The target is an OmpR/PhoB-type domain-containing protein from an Erysipelotrichaceae bacterium.

Target sequence: MEINMKLHLNKETRTVTSNGKSSRLTPIEYDILSYLMKHEDEVKSPEEIYQNVWKDDPFDCHLVISVHMRHIREKIEINPSRPQLIRVLRGKGYRFRESE

Starting nanobody binder, numbered sequentially along the chain: QVQLQESGGGLVQAGGSLRLSCAASGSLSSMYVNGWYRQAPGKEREFVAGITPSGFPFYADSVKGRFTISRDNAKNTVYLQMNSLKPEDTAVYYCAVIMPTGDGDDEDYFDFTFYWGQGTQVTVSS

Backbone model:
Amino acid sequence: MEINMKLHLNKETRTVTSNGKSSRLTPIEYDILSYLMKHEDEVKSPEEIYQNVWKDDPFDCHLVISVHMRHIREKIEINPSRPQLIRVLRGKGYRFRESE
Amino acid sequence: QVQLQESGGGLVQAGGSLRLSCAASGSLSSMYVNGWYRQAPGKEREFVAGITPSGFPFYADSVKGRFTISRDNAKNTVYLQMNSLKPEDTAVYYCAVIMPTGDGDDEDYFDFTFYWGQGTQVTVSS
Repeated sequence: MEINMKLHLNKETRTVTSNGKSSRLTPIEYDILSYLMKHEDEVKSPEEIYQNVWKDDPFDCHLVISVHMRHIREKIEINPSRPQLIRVLRGKGYRFRESE
Repeated sequence: QVQLQESGGGLVQAGGSLRLSCAASGSLSSMYVNGWYRQAPGKEREFVAGITPSGFPFYADSVKGRFTISRDNAKNTVYLQMNSLKPEDTAVYYCAVIMPTGDGDDEDYFDFTFYWGQGTQVTVSS
């Protein structure tokens, strides 16, 4: 079974489109998703994500990132509780990978 | 189970202030985020503010600088101070408790269970 998960980000409207479904992203959600997509297949720690998006030293950032990540998954994943596009690697961070 | 009770909503003129409160009770873990969400008519529910167990606040861009979240851990109560209110802030405001649930599943290490209050109406008139 194959699902086409190719995402399109529109920077001007901050929308993400997948298979005809469009969702609006907050500025923070857009920045997080854009960062991960730019670094496809790379594992990014919560600290790395926080530093890139907030441009500030991370502090207590794991839960902050997790809350925003859940909001992103609700907009791009078929099942946010079993994500296919943004996977967590336990103890390491998050990785974006489109399906083949 | 977690019960949440919001209070403090109401009608206010633009430029005014309101303070929302949310008391939580029940089975709370030590690792949860308190949050506020809002939903205007015809719109999707959106994140407003959150606060970590260590007291670190974080905000949606649309409210940063105007809203302040705080928490009294002894009372299990979170507050949202809303200043410089705009008509666009008109919505039902929902308190949330967001608890990590990754203890039995490696793939969902950062998954969450959400508990919601019943909501409190905030109306900002011009």

The structures and binding effects described here are model predictions, and experiments might show something different.

## Mutant 1: S54E

Binder S54, in the CDR2 loop, hydrogen-bonds to target D60. What happens when it becomes glutamate?

Result: The change is predicted to be tolerated, and the starting design remains the current lead. E54 puts a negative charge beside that of D60, and binder T52 loses its contact with D60, including a hydrogen bond. The contacts do not explain why this carries no clear cost.

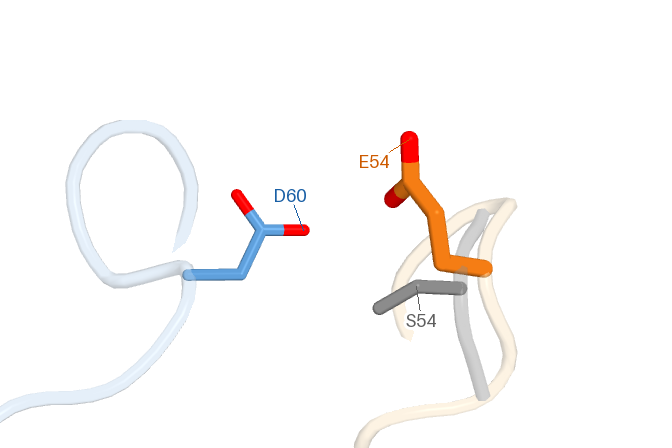
S54E beside target D60, with the old side chain in gray, the new one in orange and target residues in blue. The close-ups each come from a single predicted structure, whose polar contacts are dashed; some don't hold up in repeat predictions, and the text doesn't count them.

## Mutant 2: S54R

What if binder S54, with its hydrogen bond to target D60, becomes a positively charged arginine?

Result: The predicted effect is neutral, so the current lead stays. R54 rests against D60, and binder Y109 gains contact with target H62 and L63. Despite the opposite charges, no salt bridge appears, and the new contacts may simply offset the lost hydrogen bond.

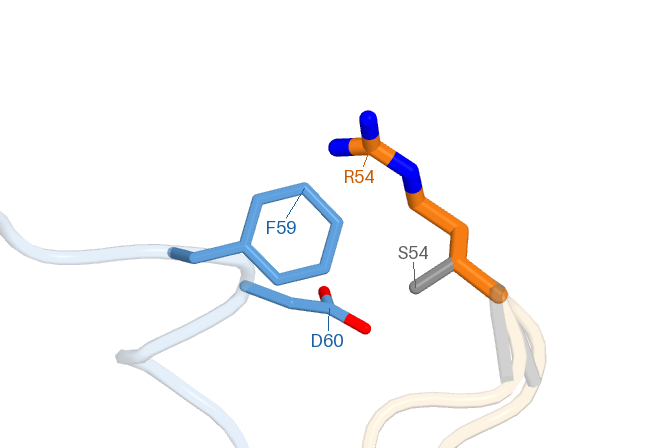
S54R with target F59 and D60.

## Mutant 3: S54D and Y109Q

Binder S54 hydrogen-bonds to target D60, while Y109 in CDR3 only grazes target V88. How do aspartate at 54 and glutamine at 109 fare together?

Result: The pair is predicted to impair binding and is dropped. The binder can no longer be placed reliably on the target. Repulsion from D60 could contribute, but glutamate at 54 is tolerated, so aspartate's shorter reach or the loss of the tyrosine may matter instead.

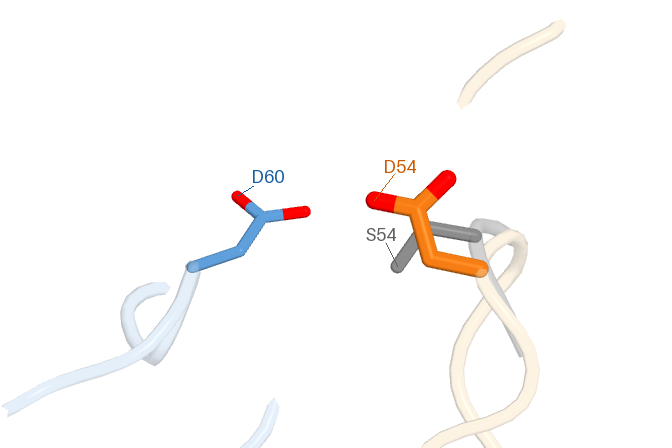
S54D with target D60.

## Mutant 4: P100F

Binder P100, in CDR3, makes only slight contact with target L63. What does phenylalanine do here?

Result: The change is computed to be favorable, and this mutant becomes the current lead. F100 itself has no consistent target contact. Elsewhere, binder I98 meets target V67 and binder D61 meets target I28, while binder T52 fits less closely against target D60. The benefit may be indirect, with the CDR3 loop settling differently once the proline is replaced.

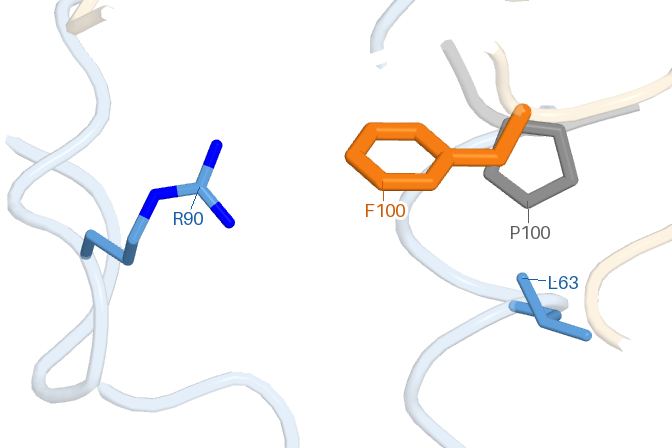
P100F with target L63 and R90.

## Mutant 5: F112W

In the current lead, F112 of CDR3 just brushes target S66. How does the larger tryptophan compare?

Result: Tryptophan is predicted to be tolerated but is not kept. W112 lies against target S66 and R70, while binder F47 loses contact with target V67. The gain and the loss may cancel.

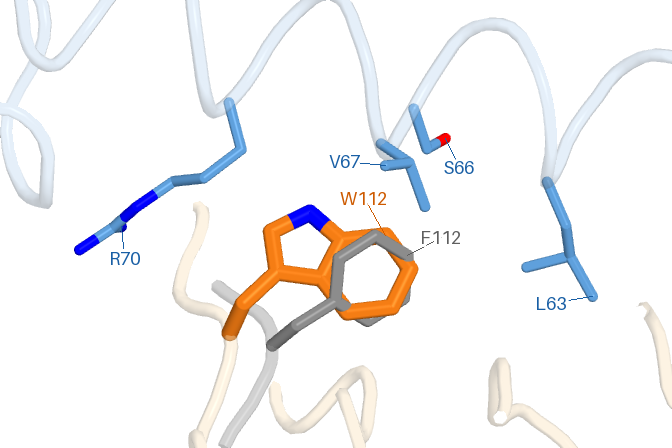
F112W with target L63, S66, V67 and R70.

## Mutant 6: F112Q

What if binder F112, lightly touching target S66, gives way to polar glutamine?

Result: Predicted binding is about the same, and the current lead stands. Q112 hydrogen-bonds to the backbone of S66 and leans on target R70. This position apparently needs no aromatic ring, and the new bond may only repay the cost of taking polar groups out of water.

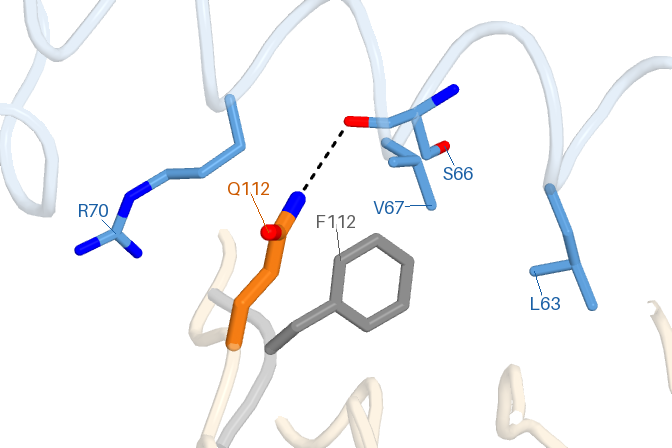
F112Q with target L63, S66, V67 and R70.

## Mutant 7: M31Y and F110Y

Binder M31, in CDR1, grazes target L63, and F110, in CDR3, sits against target V88. What follows when both become tyrosine?

Result: The computed effect is neutral, and neither change is carried forward. Y31 still makes only slight contact with L63. Y110 keeps V88 and adds contact and a hydrogen bond with target S66, while binder F47 loses target V67. Here too, an extra hydrogen bond seems to bring little net benefit.

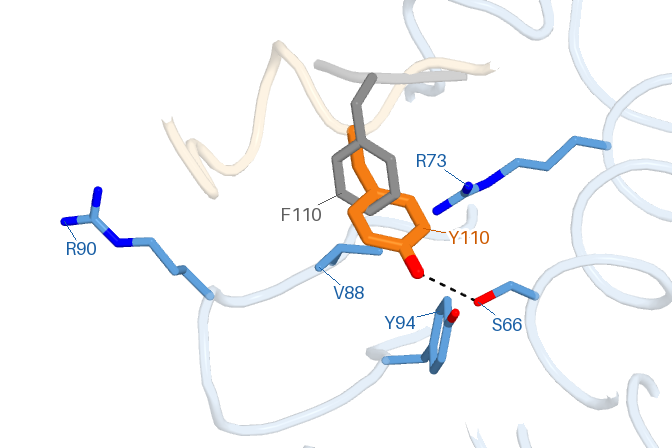
F110Y with target S66, R73, V88, R90 and Y94.

## Mutant 8: F58I

Binder F58, in CDR2, lies against V64 and V67 on a target helix. What is the effect of isoleucine, another hydrophobic residue?

Result: The change is predicted to be severely damaging and is rejected. No reliable binding arrangement emerges. Hydrophobicity alone seems insufficient: the broad, flat ring probably covers the two valines in a way that a shorter, branched side chain cannot.

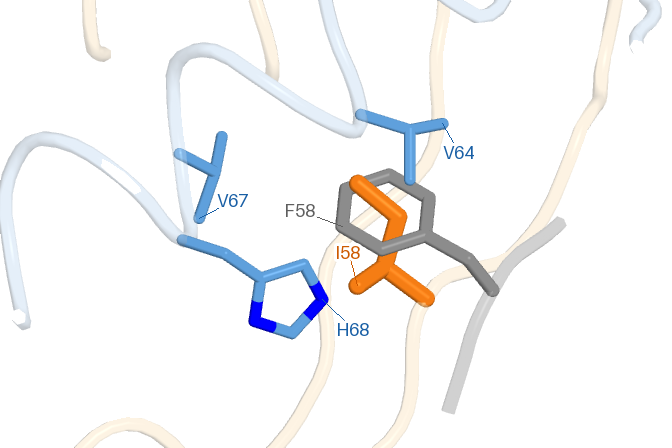
F58I with target V64, V67 and H68.

## Mutant 9: D111E

In the current lead, D111 of CDR3 lightly touches target S81. What happens with glutamate, which has the same charge and a longer reach?

Result: It is predicted to be tolerated, and D111 stays. E111 finds no lasting partner, and binder F114 loses contact with target R70. The acid's exact length seems to matter little in this design.

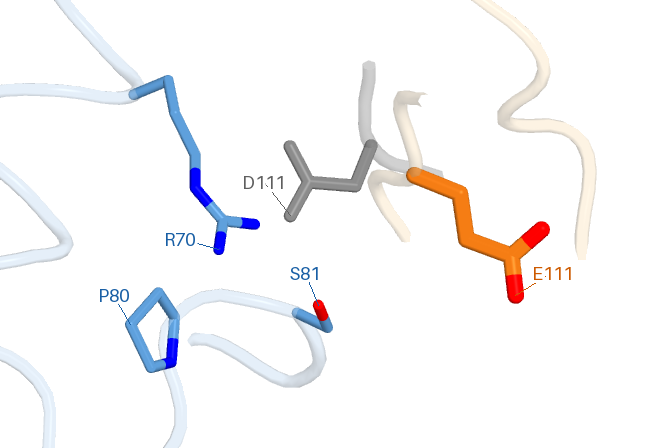
D111E with target R70, P80 and S81.

## Mutant 10: F58T

How does small, polar threonine fare in place of binder F58, which covers target V64 and V67?

Result: The predicted effect is strongly negative, so F58 is retained. The binder's position on the target becomes uncertain. Both threonine and isoleucine fall far short, which suggests that this hydrophobic patch needs the size and shape of the ring.

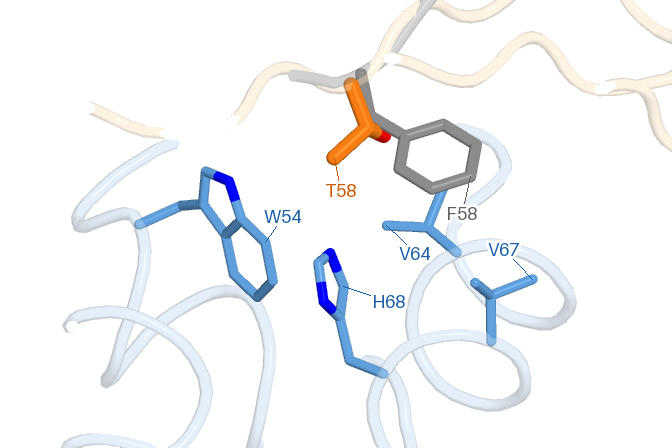
F58T laid onto the earlier design's pose, with target W54, V64, V67 and H68.

## Mutant 11: F56T and F112P

Binder F56, in CDR2, contacts target D60 and V64, while binder F112 skims target S66. What comes of threonine at 56 together with proline at 112?

Result: The pair is predicted to boost binding greatly, and both changes enter the current lead. T56 touches D60 and hydrogen-bonds to it, and P112 rests against target R70. Binder T52 regains close contact with D60, and binder D111 settles against target S81. Binder F47 and Y109 lose target V67 and R82, respectively.

A hydroxyl plausibly suits the charged D60 better than a nonpolar ring does, and proline may hold CDR3 in a useful shape. Because the changes arrive together, neither can be given the credit alone.

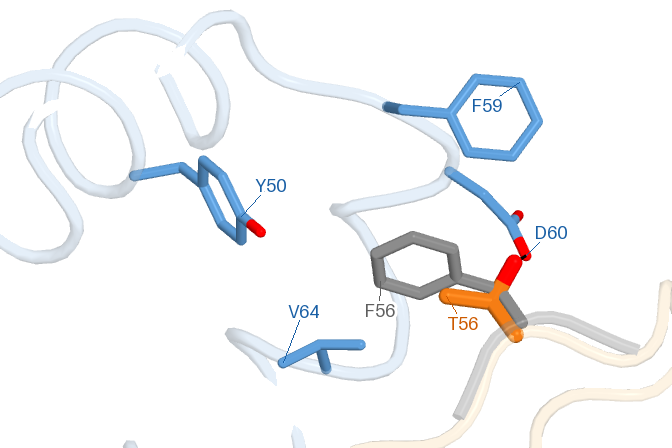
F56T with target Y50, F59, D60 and V64.

## Mutant 12: V33W and F110Y

Binder V33, in CDR1, contacts target L63 and V67, and binder F110 now contacts target R73, P83 and V88. What do tryptophan at 33 and tyrosine at 110 do?

Result: The combination is computed to be unfavorable and is discarded. W33 still meets L63 and V67, but the binder shifts, placing Y110 against target P46, V88, R90, G93 and Y94. Binder T52 moves to target V64, and binder F58 reaches target I28 and W54. Both T52 and T56 lose their hydrogen bonds to target D60.

Since F110Y is tolerated in mutant 7, the bulky tryptophan is the likelier cause, perhaps levering CDR2 away from D60, though it is not tested alone.

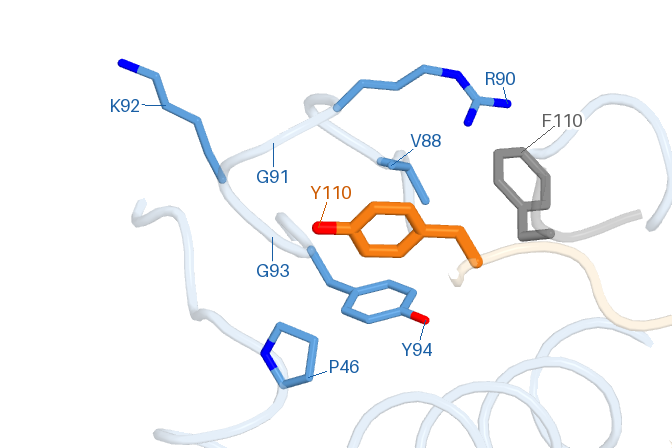
F110Y with target P46, V88, R90, G93 and Y94.

## Mutant 13: S54R

Binder S54 still hydrogen-bonds to target D60. What does arginine do here in the current lead, which carries T56, F100 and P112?

Result: The change is predicted to improve binding, and this mutant becomes the current lead. R54 lies against D60, while binder T52 fits less closely there. A positive charge near this acid may help, although no salt bridge appears. The same change is neutral in mutant 2, so its value seems to depend on its surroundings, possibly the smaller neighbor at 56.

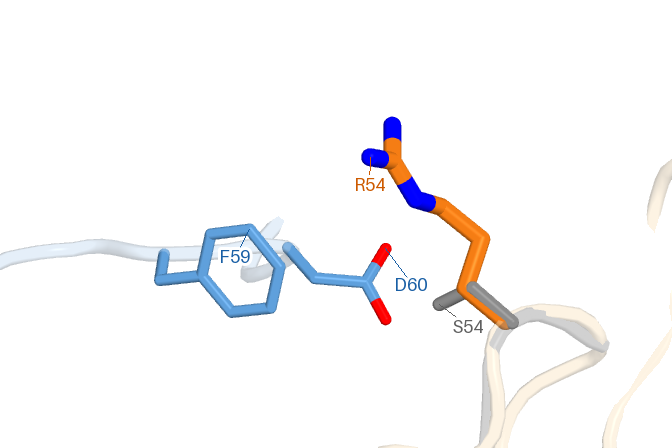
S54R with target F59 and D60.

## Mutant 14: P112L

Binder P112 rests against target R70. What happens when leucine takes its place?

Result: Leucine is predicted to diminish binding, so proline stays. L112 still contacts R70, but binder F100 loses the contact it has by now made with target V67, and binder D111 loses its close fit with target S81. Proline's constrained backbone may position the rest of CDR3, which would also fit the similar showing of phenylalanine, tryptophan and glutamine here.

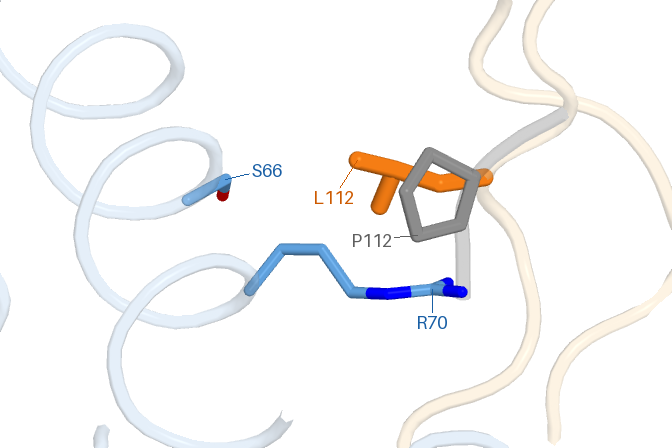
P112L with target S66 and R70.

## Mutant 15: E107Y

Binder E107, in CDR3, contacts target V88. How does aromatic tyrosine compare?

Result: Predicted binding changes little, and E107 is kept. Y107 spreads across target P46, H62, G91, K92 and G93, and binder D108 gains a salt bridge with target R73. The contacts do not explain why these additions bring no advantage.

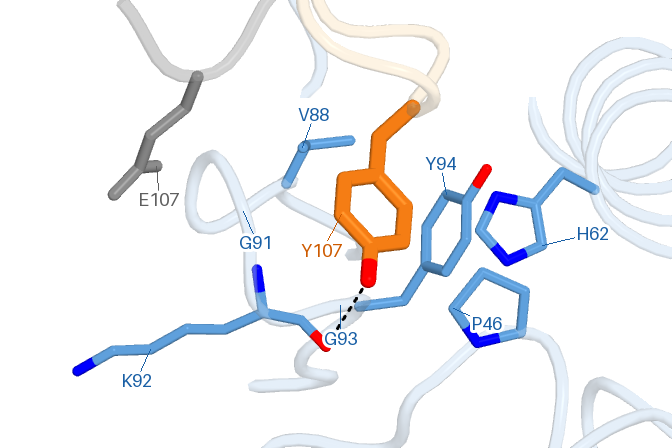
E107Y with target P46, H62, V88, G91, K92 and G93, the old binder laid onto the new pose.

## Mutant 16: F110M

In the current lead, binder F110 only brushes target S66 and V88. What does flexible methionine do here?

Result: The change is predicted to be tolerated but is not adopted. M110 makes similarly faint contact with target R73 and V88. The ring probably contributes little from such a loosely engaged position.

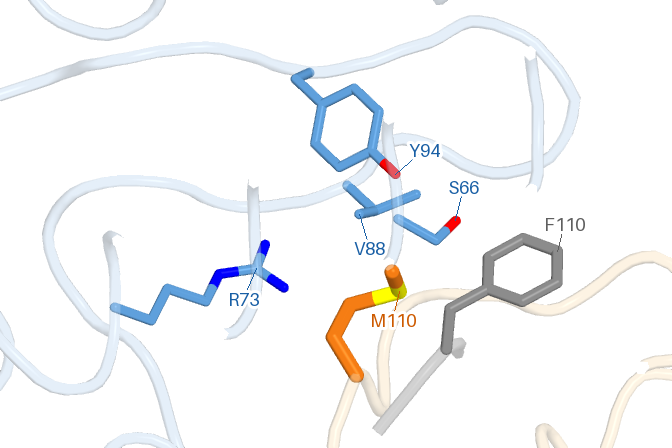
F110M with target S66, R73, V88 and Y94.

## Mutant 17: P53T and E107D

Binder P53, in CDR2, sits against target L63, and binder E107 against target V88. What is the effect of threonine at 53 with aspartate at 107?

Result: The predicted effect is negative, and the current lead stands. T53 only grazes L63 and D107 just reaches target R90, while binder T52 gains contact with L63. Losing proline's rigid, nonpolar ring may be the larger cost, since position 107 accepts tyrosine, but the shorter acid could also be responsible.

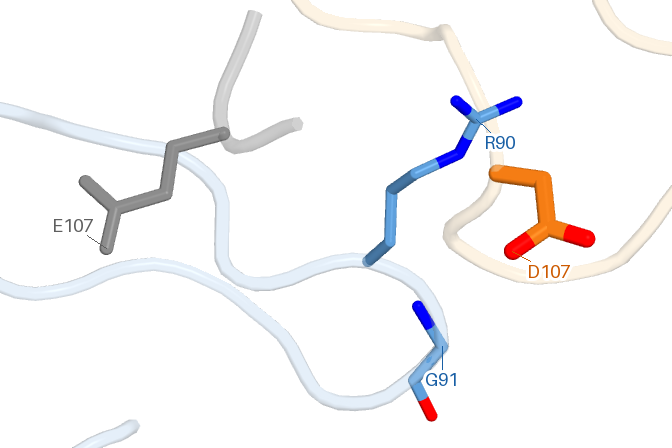
E107D with target R90 and G91, the old binder laid onto the new pose.

## Mutant 18: D105N

Binder D105, in CDR3, lightly touches target R90. What happens when asparagine removes its charge?

Result: The computed effect is neutral, and D105 remains. N105 has the same glancing contact with R90, suggesting that charge attraction contributes little here.

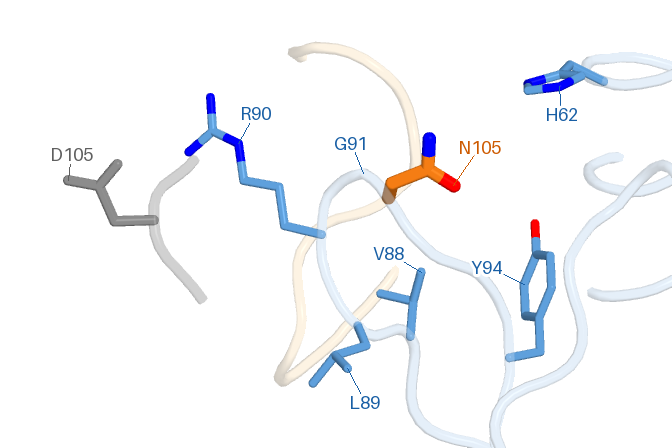
D105N with target H62, V88, R90 and Y94, the old binder laid onto the new pose.

## The best design

The best design overall is mutant 13, which carries S54R, F56T, P100F and F112P. It is predicted to bind far better than the starting nanobody, and its interface is modelled with confidence.

Final sequence: QVQLQESGGGLVQAGGSLRLSCAASGSLSSMYVNGWYRQAPGKEREFVAGITPRGTPFYADSVKGRFTISRDNAKNTVYLQMNSLKPEDTAVYYCAVIMFTGDGDDEDYFDPTFYWGQGTQVTVSS

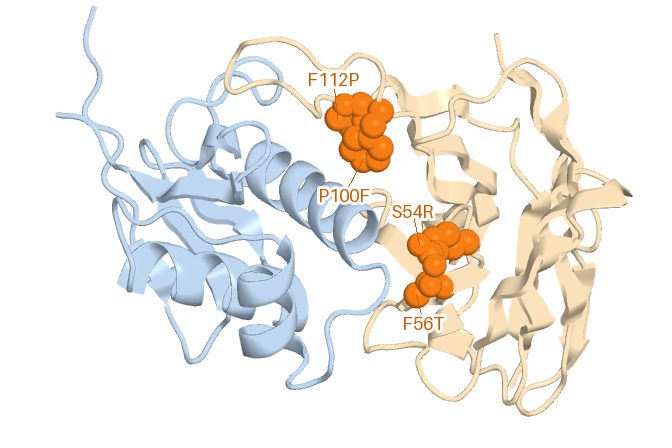
The whole final complex, with the target in pale blue, the binder in pale orange and the side chains that differ from the start as orange spheres.

## What this target wants from a binder

The predictions favor well-fitted hydrophobic cover for the target's helical L63, V64 and V67. An aromatic ring at binder 58 is the clearest requirement, supported by V33, P53, I98 and F100, which in the final design touches target L63, S66 and V67. Farther along the helix, binder F47 meets target H68 and H71, and binder Y37 hydrogen-bonds to H71, though neither binder position is varied.

Around target D60, the predictions favor polar partners: hydrogen bonds from binder T52 and T56, with positive R54 alongside. At target R70, they favor proline at binder 112, accompanied by contact from F114 and a salt bridge from D111, which also hydrogen-bonds to target S81.

The predictions argue against smaller, branched residues at binder 58 and against trading P112 for leucine. Bulk at 33, threonine at 53 and aspartate at 54 are also suspect, though each appears only alongside another change. Binder positions 31, 105, 107 and 110 accept some substitutions, but added contacts at 107 and 110 bring no predicted gain.